# Design review: a minibinder against a bacterial crotonase-family protein

The target was a bacterial protein of the crotonase/enoyl-CoA hydratase family, possibly a single domain of it. Its site spanned helices, strands and loops, mixing hydrophobic patches with charged side chains.

Target sequence: MSVVLFERRGSVALITLNRPEARNAVNPEVAVRLARAWEEVKGDPQIRAAVVTGAGDKSFCAGADLARLIPLFTGARAPEDEWDEALRKDPAISDRALLREFDPEKPIIAAVTGFCIAGGMEMLQATDIRVAAEDSKFGLQEPKWGLFPISGSTVRLPRQIPYAVAMEILLTGDLIDAGRAYDIGLVNRVVPRGDVLATALGIAQTVAENGPVAVRAIRRSARACLDLAEKDALALEREFGMPVFQTEDAREGPRAFKEKRKPKFVGK

Starting 80-residue binder: SIEEEKKKSIYLMIFLMLASQAVTYYKYDGLDPDDITLGTVIEYIKEVTDLTEKIWKEFIDIITKYKDELKDIIKDMIER

All structures, and all verdicts on whether binding rose, fell or held, were computed rather than measured. Each candidate was made from the baseline, the best design up to that point, and all mutations were in the binder.

## Helices 1 and 2 of the binder

The first candidate carried p.Met13Gln and p.Val48Thr. Met13 had packed against target Ile70 and Leu147, and Val48 against target Ala22. The complex was predicted to be about as tight as with the baseline, which stayed. Gln13 only grazed Leu147, while Thr48 still met Ala22, suggesting that Met13's packing was dispensable here.

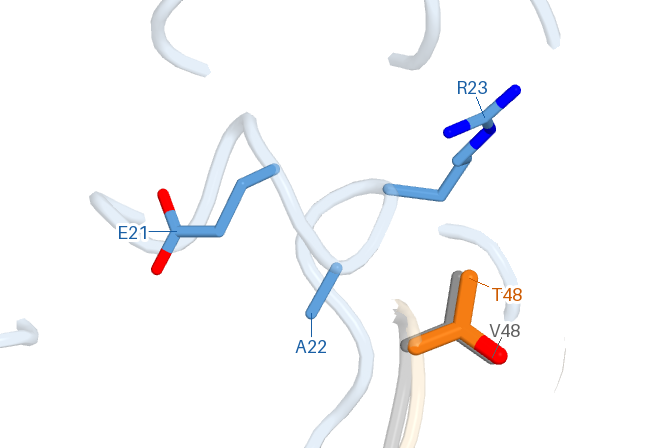
Binder p.Val48Thr beside target Glu21, Ala22 and Arg23, with the old side chain gray, the new orange and target residues blue. Throughout, dashed lines are the polar contacts of just the one model drawn; some don't hold up in repeat predictions, and the text doesn't count them.

Next came p.Ile10Gln and p.Val48Asn, replacing residues that rested on target Thr74 and Ala22, respectively. Affinity was expected to stay put, and neither was kept. Gln10 hydrogen-bonded to Thr74 and Asn48 to target Arg23, perhaps trading hydrophobic contact for polar bonds of similar worth.

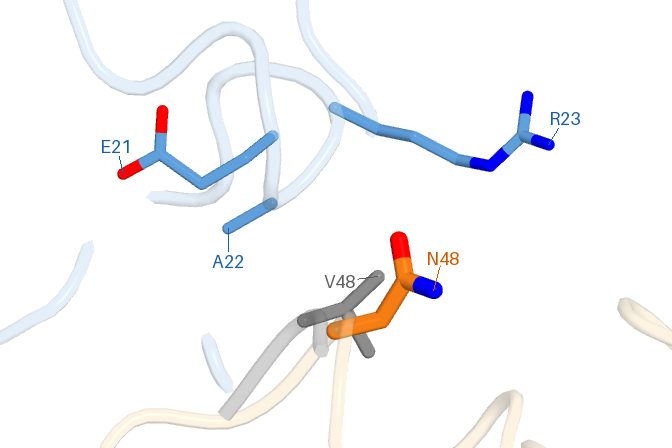
Binder p.Val48Asn beside target Glu21, Ala22 and Arg23.

Another candidate combined p.Tyr25Ile and p.Glu47Arg. Tyr25 had lain against target Arg23 and Phe115; Glu47 had scarcely reached target Glu21 and Ala22. According to the prediction, it bound much like the baseline, which stood. Ile25 kept both partners and Arg47 packed against Glu21, so position 25 apparently needed no aromatic ring.

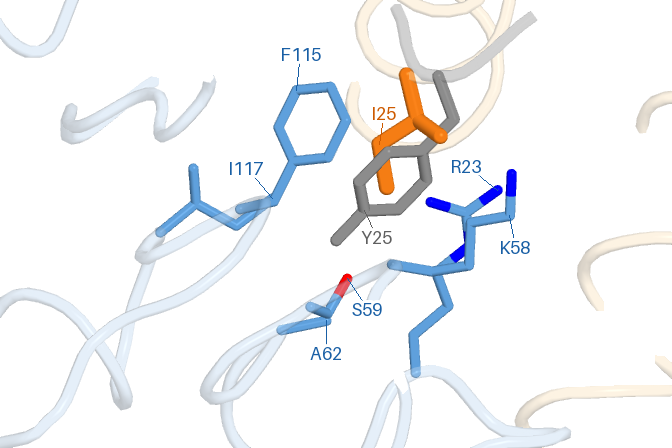
Binder p.Tyr25Ile among target Arg23, Phe115 and Ile117.

## The binder loop facing target Glu80

The lone mutation p.Thr52Ser changed a residue that both packed against and hydrogen-bonded to target Glu80. The modelled complex was tighter, and this became the baseline. Ser52 kept only the hydrogen bond. The hydroxyl was probably the useful part, and may have fitted more easily without the methyl group.

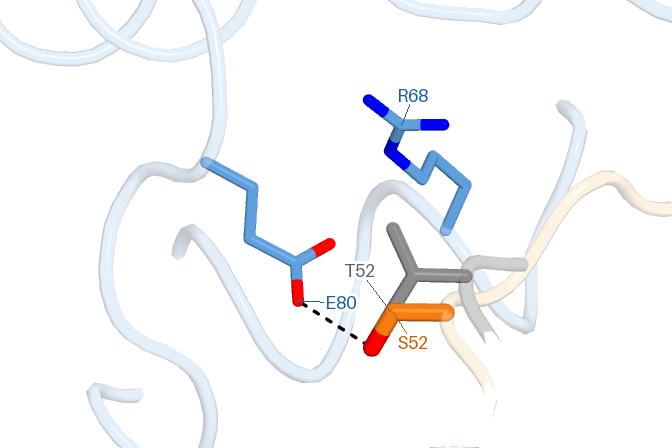
Binder p.Thr52Ser with target Arg68 and Glu80.

Then p.Leu51Met and p.Ser52Lys altered Leu51, which lay on target Ala67 and Arg68, and the serine bonded to Glu80. Predicted affinity decreased, and both were dropped. Met51 retained only Ala67. Lys52 formed a salt bridge with target Asp81, but lost the Glu80 hydrogen bond and brought positive charge near Arg68. Either mutation could have been responsible.

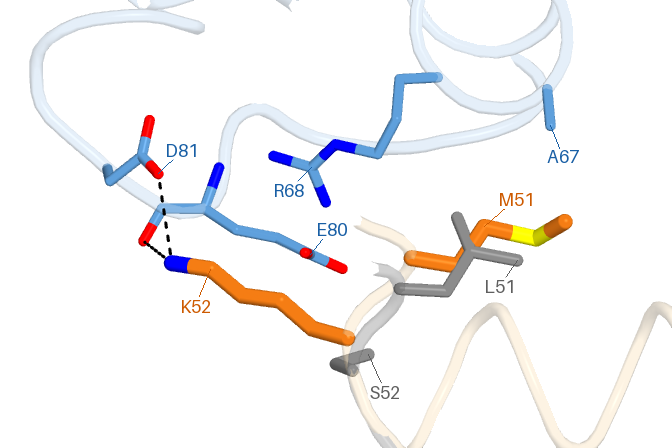
Binder p.Leu51Met and p.Ser52Lys with target Ala67, Arg68, Glu80 and Asp81.

## Around target Trp145

One candidate paired p.Ser20Glu with p.Asp29Glu. Ser20 had rested on target Trp145, and Asp29 had formed a salt bridge with target Lys58. It was predicted to bind better, and both were carried forward. Glu20 hydrogen-bonded to Trp145 and packed against it and target Gln141 and Lys144, whereas Glu29 hardly reached Lys58. Glu20's longer reach was the likelier cause, though it was not tested alone.

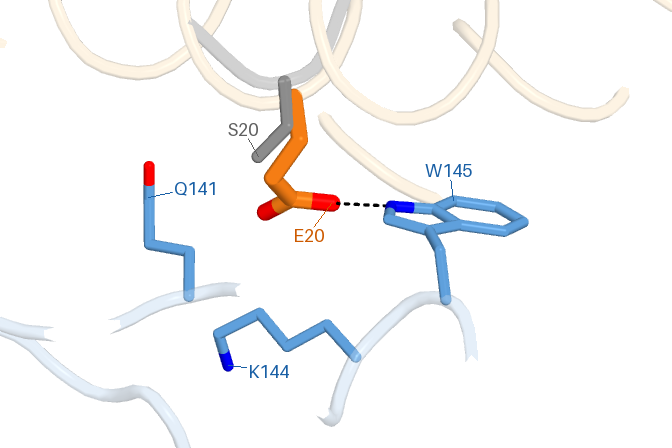
Binder p.Ser20Glu with target Gln141, Lys144 and Trp145.

At the binder's C-terminus, p.Arg80His replaced a positive charge lying near target Lys144. The modelled complex was about as tight as the baseline, which remained. His80 made no lasting contact, suggesting that the repulsion had cost little.

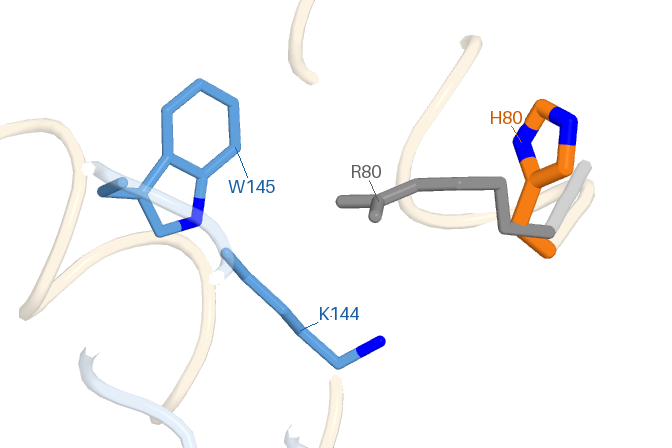
Binder p.Arg80His near target Lys144 and Trp145.

## Target Arg23, Arg68 and their surroundings

The mutations p.Val48Arg and p.Asp50Leu came together. Val48 had touched target Ala22; Asp50 had hydrogen-bonded to target Asn27 and formed a salt bridge with Arg68, while lying near the like-charged Asp65. Expected affinity fell sharply, and the pair was discarded. Arg48 bonded to the target backbone at Ala62 and Ala64, but Leu50 merely brushed Arg68. Losing Asp50's polar bonds was a plausible cause, as was arginine's bulk.

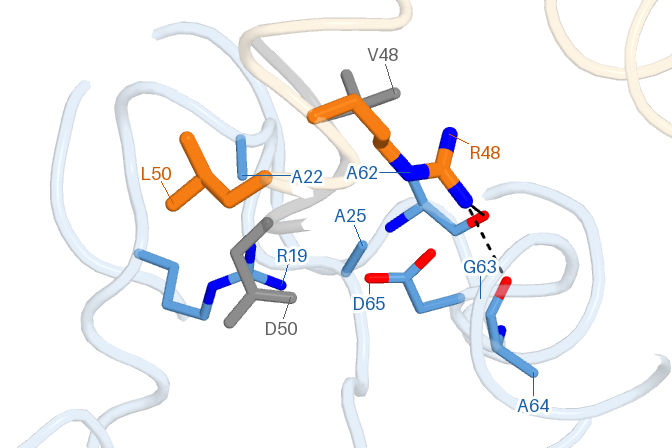
Binder p.Val48Arg and p.Asp50Leu near target Arg19, Ala22, Ala62, Ala64 and Asp65.

The next candidate combined p.Tyr25Met, p.Tyr28His and p.Thr49Ser. On the target, Tyr25 had contacted Arg23, Ser59 and Phe115; Tyr28 had met Phe115, Lys137 and the Asp135 backbone; Thr49 had met Asp65 and Ala67. According to the prediction, it bound better, and it became the baseline. Met25 lost Ser59, His28 added packing on Asp135, and Ser49 made only glancing contacts. Binder Asp50 gained backbone hydrogen bonds with Asp65 and Arg68, so the loop may have settled better, but no one mutation could be credited.

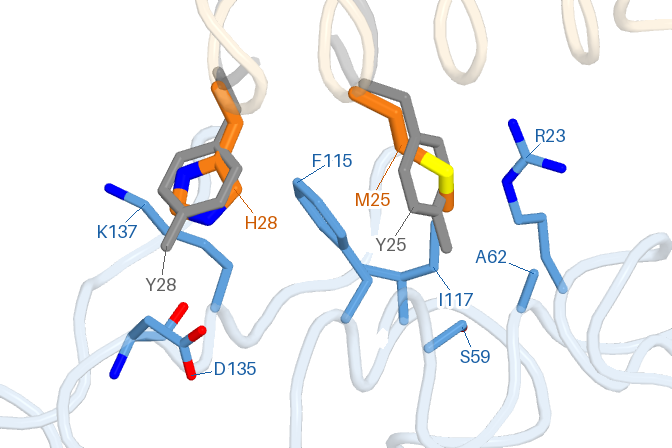
Binder p.Tyr25Met and p.Tyr28His with target Arg23, Ser59, Phe115, Asp135 and Lys137.

On its own, p.Gln21Ile replaced a residue that packed on target Ile117 and hydrogen-bonded to the backbone of target Ala62. The predicted complex was looser, so Gln21 stayed. Ile21 still met Ile117 but could not make the hydrogen bond, which probably explained the loss.

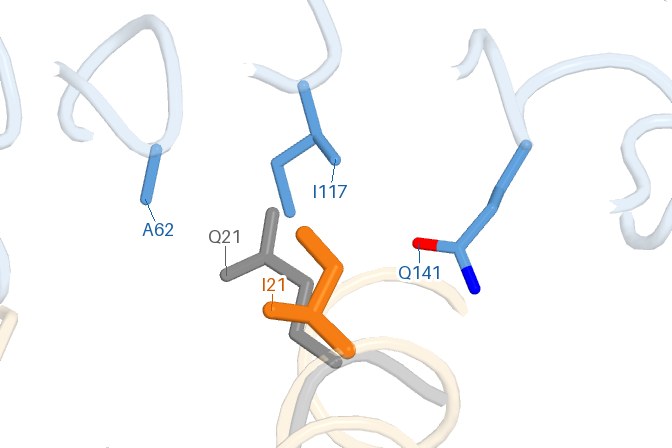
Binder p.Gln21Ile with target Ala62, Ile117 and Gln141.

With p.Leu51His and p.Arg80Glu, the residues replaced had lain on target Ala67 and Arg68 and near target Lys144, respectively. Affinity was expected to decrease, and neither was retained. His51 only skimmed Arg68, Glu80 of the binder hardly reached Lys144, and binder Asp50 switched its salt bridge from Arg68 to target Arg19. Since position 80 had tolerated histidine, losing Leu51's packing seemed the likelier cause.

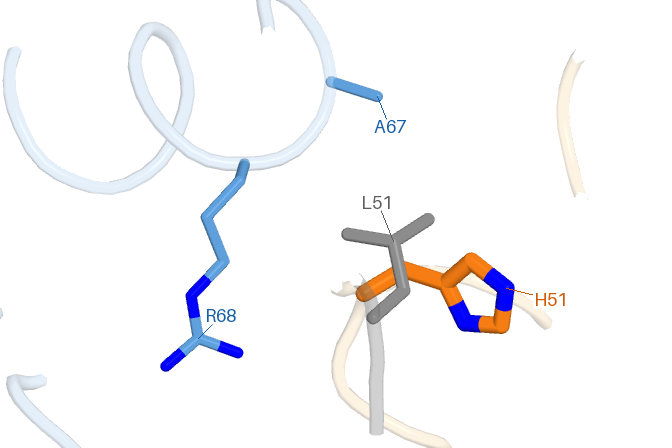
Binder p.Leu51His with target Ala67 and Arg68.

## Along the binder's helices

The pair p.Leu16Arg and p.Leu18Val changed leucines resting on target Trp145 and Leu66, respectively. The prediction was for much weaker binding, and the baseline stood. Arg16 scarcely met Trp145, Val18 lost steady contact, and binder Glu20 lost its hydrogen bond to Trp145. Helix 1 had probably lost hydrophobic support at both spots.

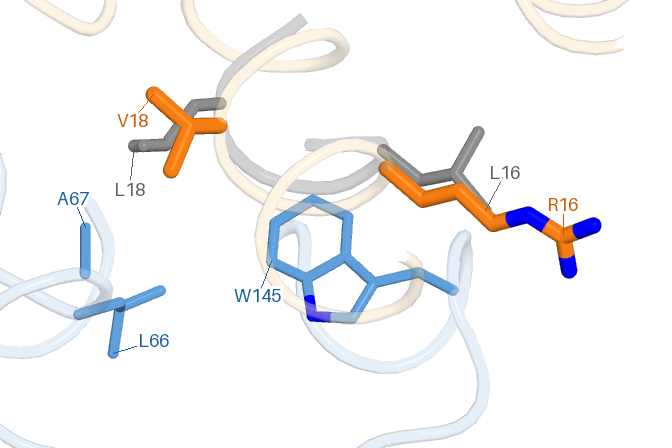
Binder p.Leu16Arg and p.Leu18Val with target Leu66, Ala67 and Trp145.

Another candidate carried p.Met13Lys, p.Leu16Gln and p.Tyr44Ala. Met13 had packed on target Ile70 and Leu147, Leu16 on Trp145, and Tyr44 on Arg23. The modelled complex was far looser, and all three were dropped. The replacements made little or no contact, and binder Glu20 and Gln21 lost their hydrogen bonds. Leu16 again came under suspicion, although lysine's charge or the missing tyrosine could also have mattered.

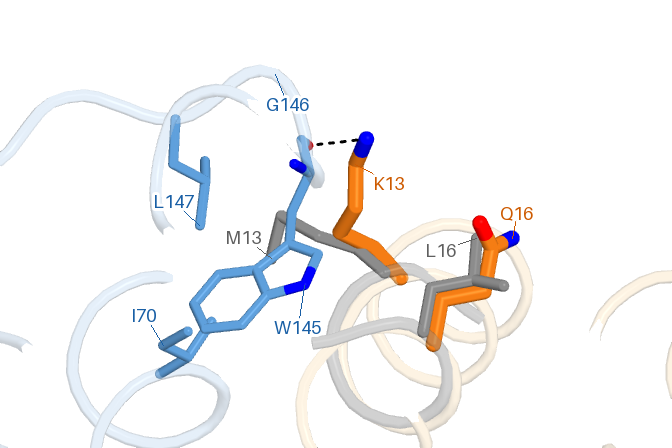
Binder p.Met13Lys and p.Leu16Gln with target Ile70, Trp145 and Leu147.

Next, p.Ser52Gln and p.Met77Phe replaced the serine bonded to target Glu80 and a methionine lying on target Trp145. Expected affinity dropped steeply, leaving the baseline unchanged. Gln52 touched Glu80 without a hydrogen bond. Phe77 still met Trp145, but binder Ile73 no longer did. The lost bond, crowding by the ring, or both may have been responsible.

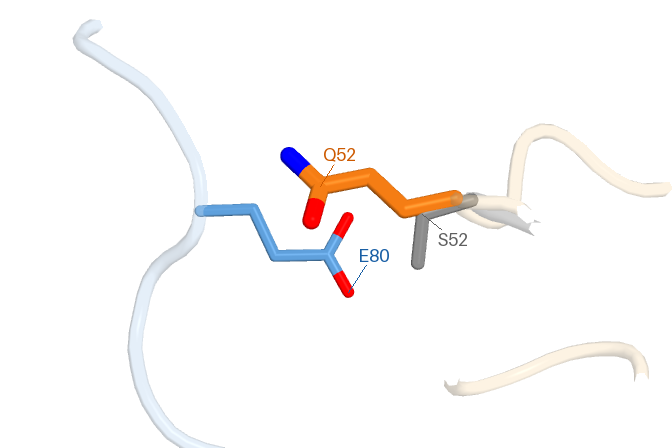
Binder p.Ser52Gln with target Glu80.

One candidate joined p.Val48Thr with p.Lys67Glu. Val48 had packed on target Ala22 and Arg23, while Lys67 had no stable target contact. It was predicted to bind much like the baseline and was not adopted. Thr48 kept both contacts, probably because it resembles valine in shape, and Glu67 made none.

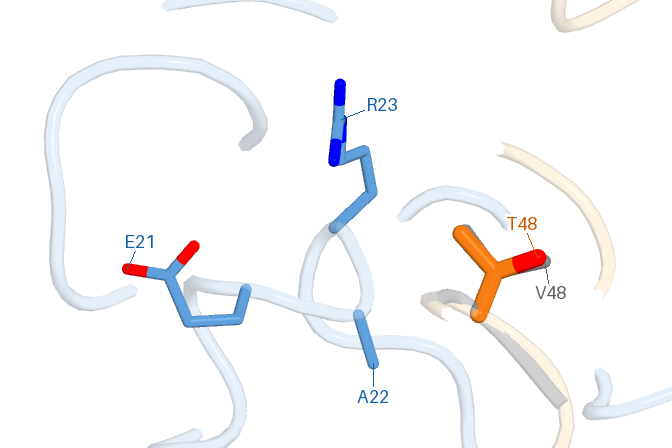
Binder p.Val48Thr with target Glu21, Ala22 and Arg23.

In helix 3, p.Ile55Ser and p.Met77Ile changed residues that rested on target Arg77 and Trp145, respectively. The predicted complex was tighter, and both were kept. Ser55 gave target Glu80 another hydrogen-bond partner, while Ile77 stayed on Trp145. The added hydroxyl plausibly helped, though the two effects were not separated.

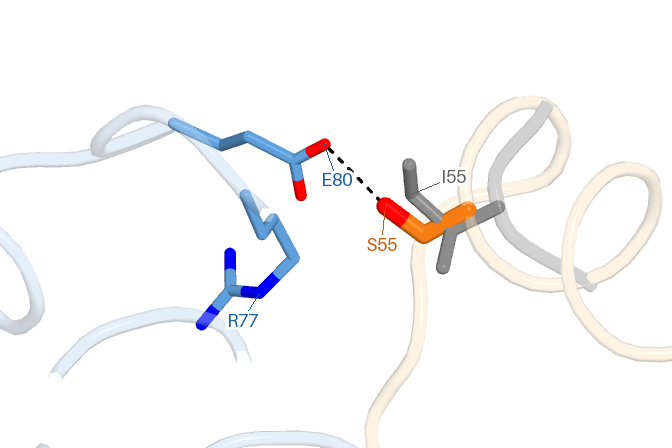
Binder p.Ile55Ser with target Arg77 and Glu80.

## The interface as a whole

That candidate was the best overall, with a confidently modelled interface and far better predicted binding than the start. It carried p.Ser20Glu, p.Tyr25Met, p.Tyr28His, p.Asp29Glu, p.Thr49Ser, p.Thr52Ser, p.Ile55Ser and p.Met77Ile.

Final binder: SIEEEKKKSIYLMIFLMLAEQAVTMYKHEGLDPDDITLGTVIEYIKEVSDLSEKSWKEFIDIITKYKDELKDIIKDIIER

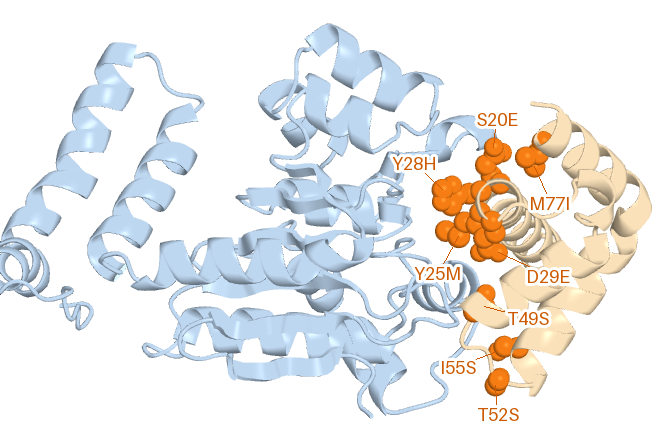
The final complex, with the target pale blue, the binder pale orange and side chains differing from the start as orange spheres.

The predictions favored aliphatic binder side chains on the target's hydrophobic patches: Leu16, Ile73 and Ile77 on Trp145, Ile14 and Leu18 on Leu66, and Leu51 on Ala67. Binder Met25 and His28 covered target Phe115. They also favored well-placed polar groups: binder Glu20 at target Trp145, Gln21 at the Ala62 backbone, Asp50 at Asn27 and Arg68, and serines at 52 and 55 facing Glu80. Only the preferences at 21 and 52 rested on single mutations.

Binder positions 10, 47, 67 and 80 appeared tolerant, as did 48 for small residues. The predictions argued against isoleucine at 21 and, less directly, against long side chains at 52, polar ones at 16, phenylalanine at 77, and giving up Leu18, Asp50 or Leu51.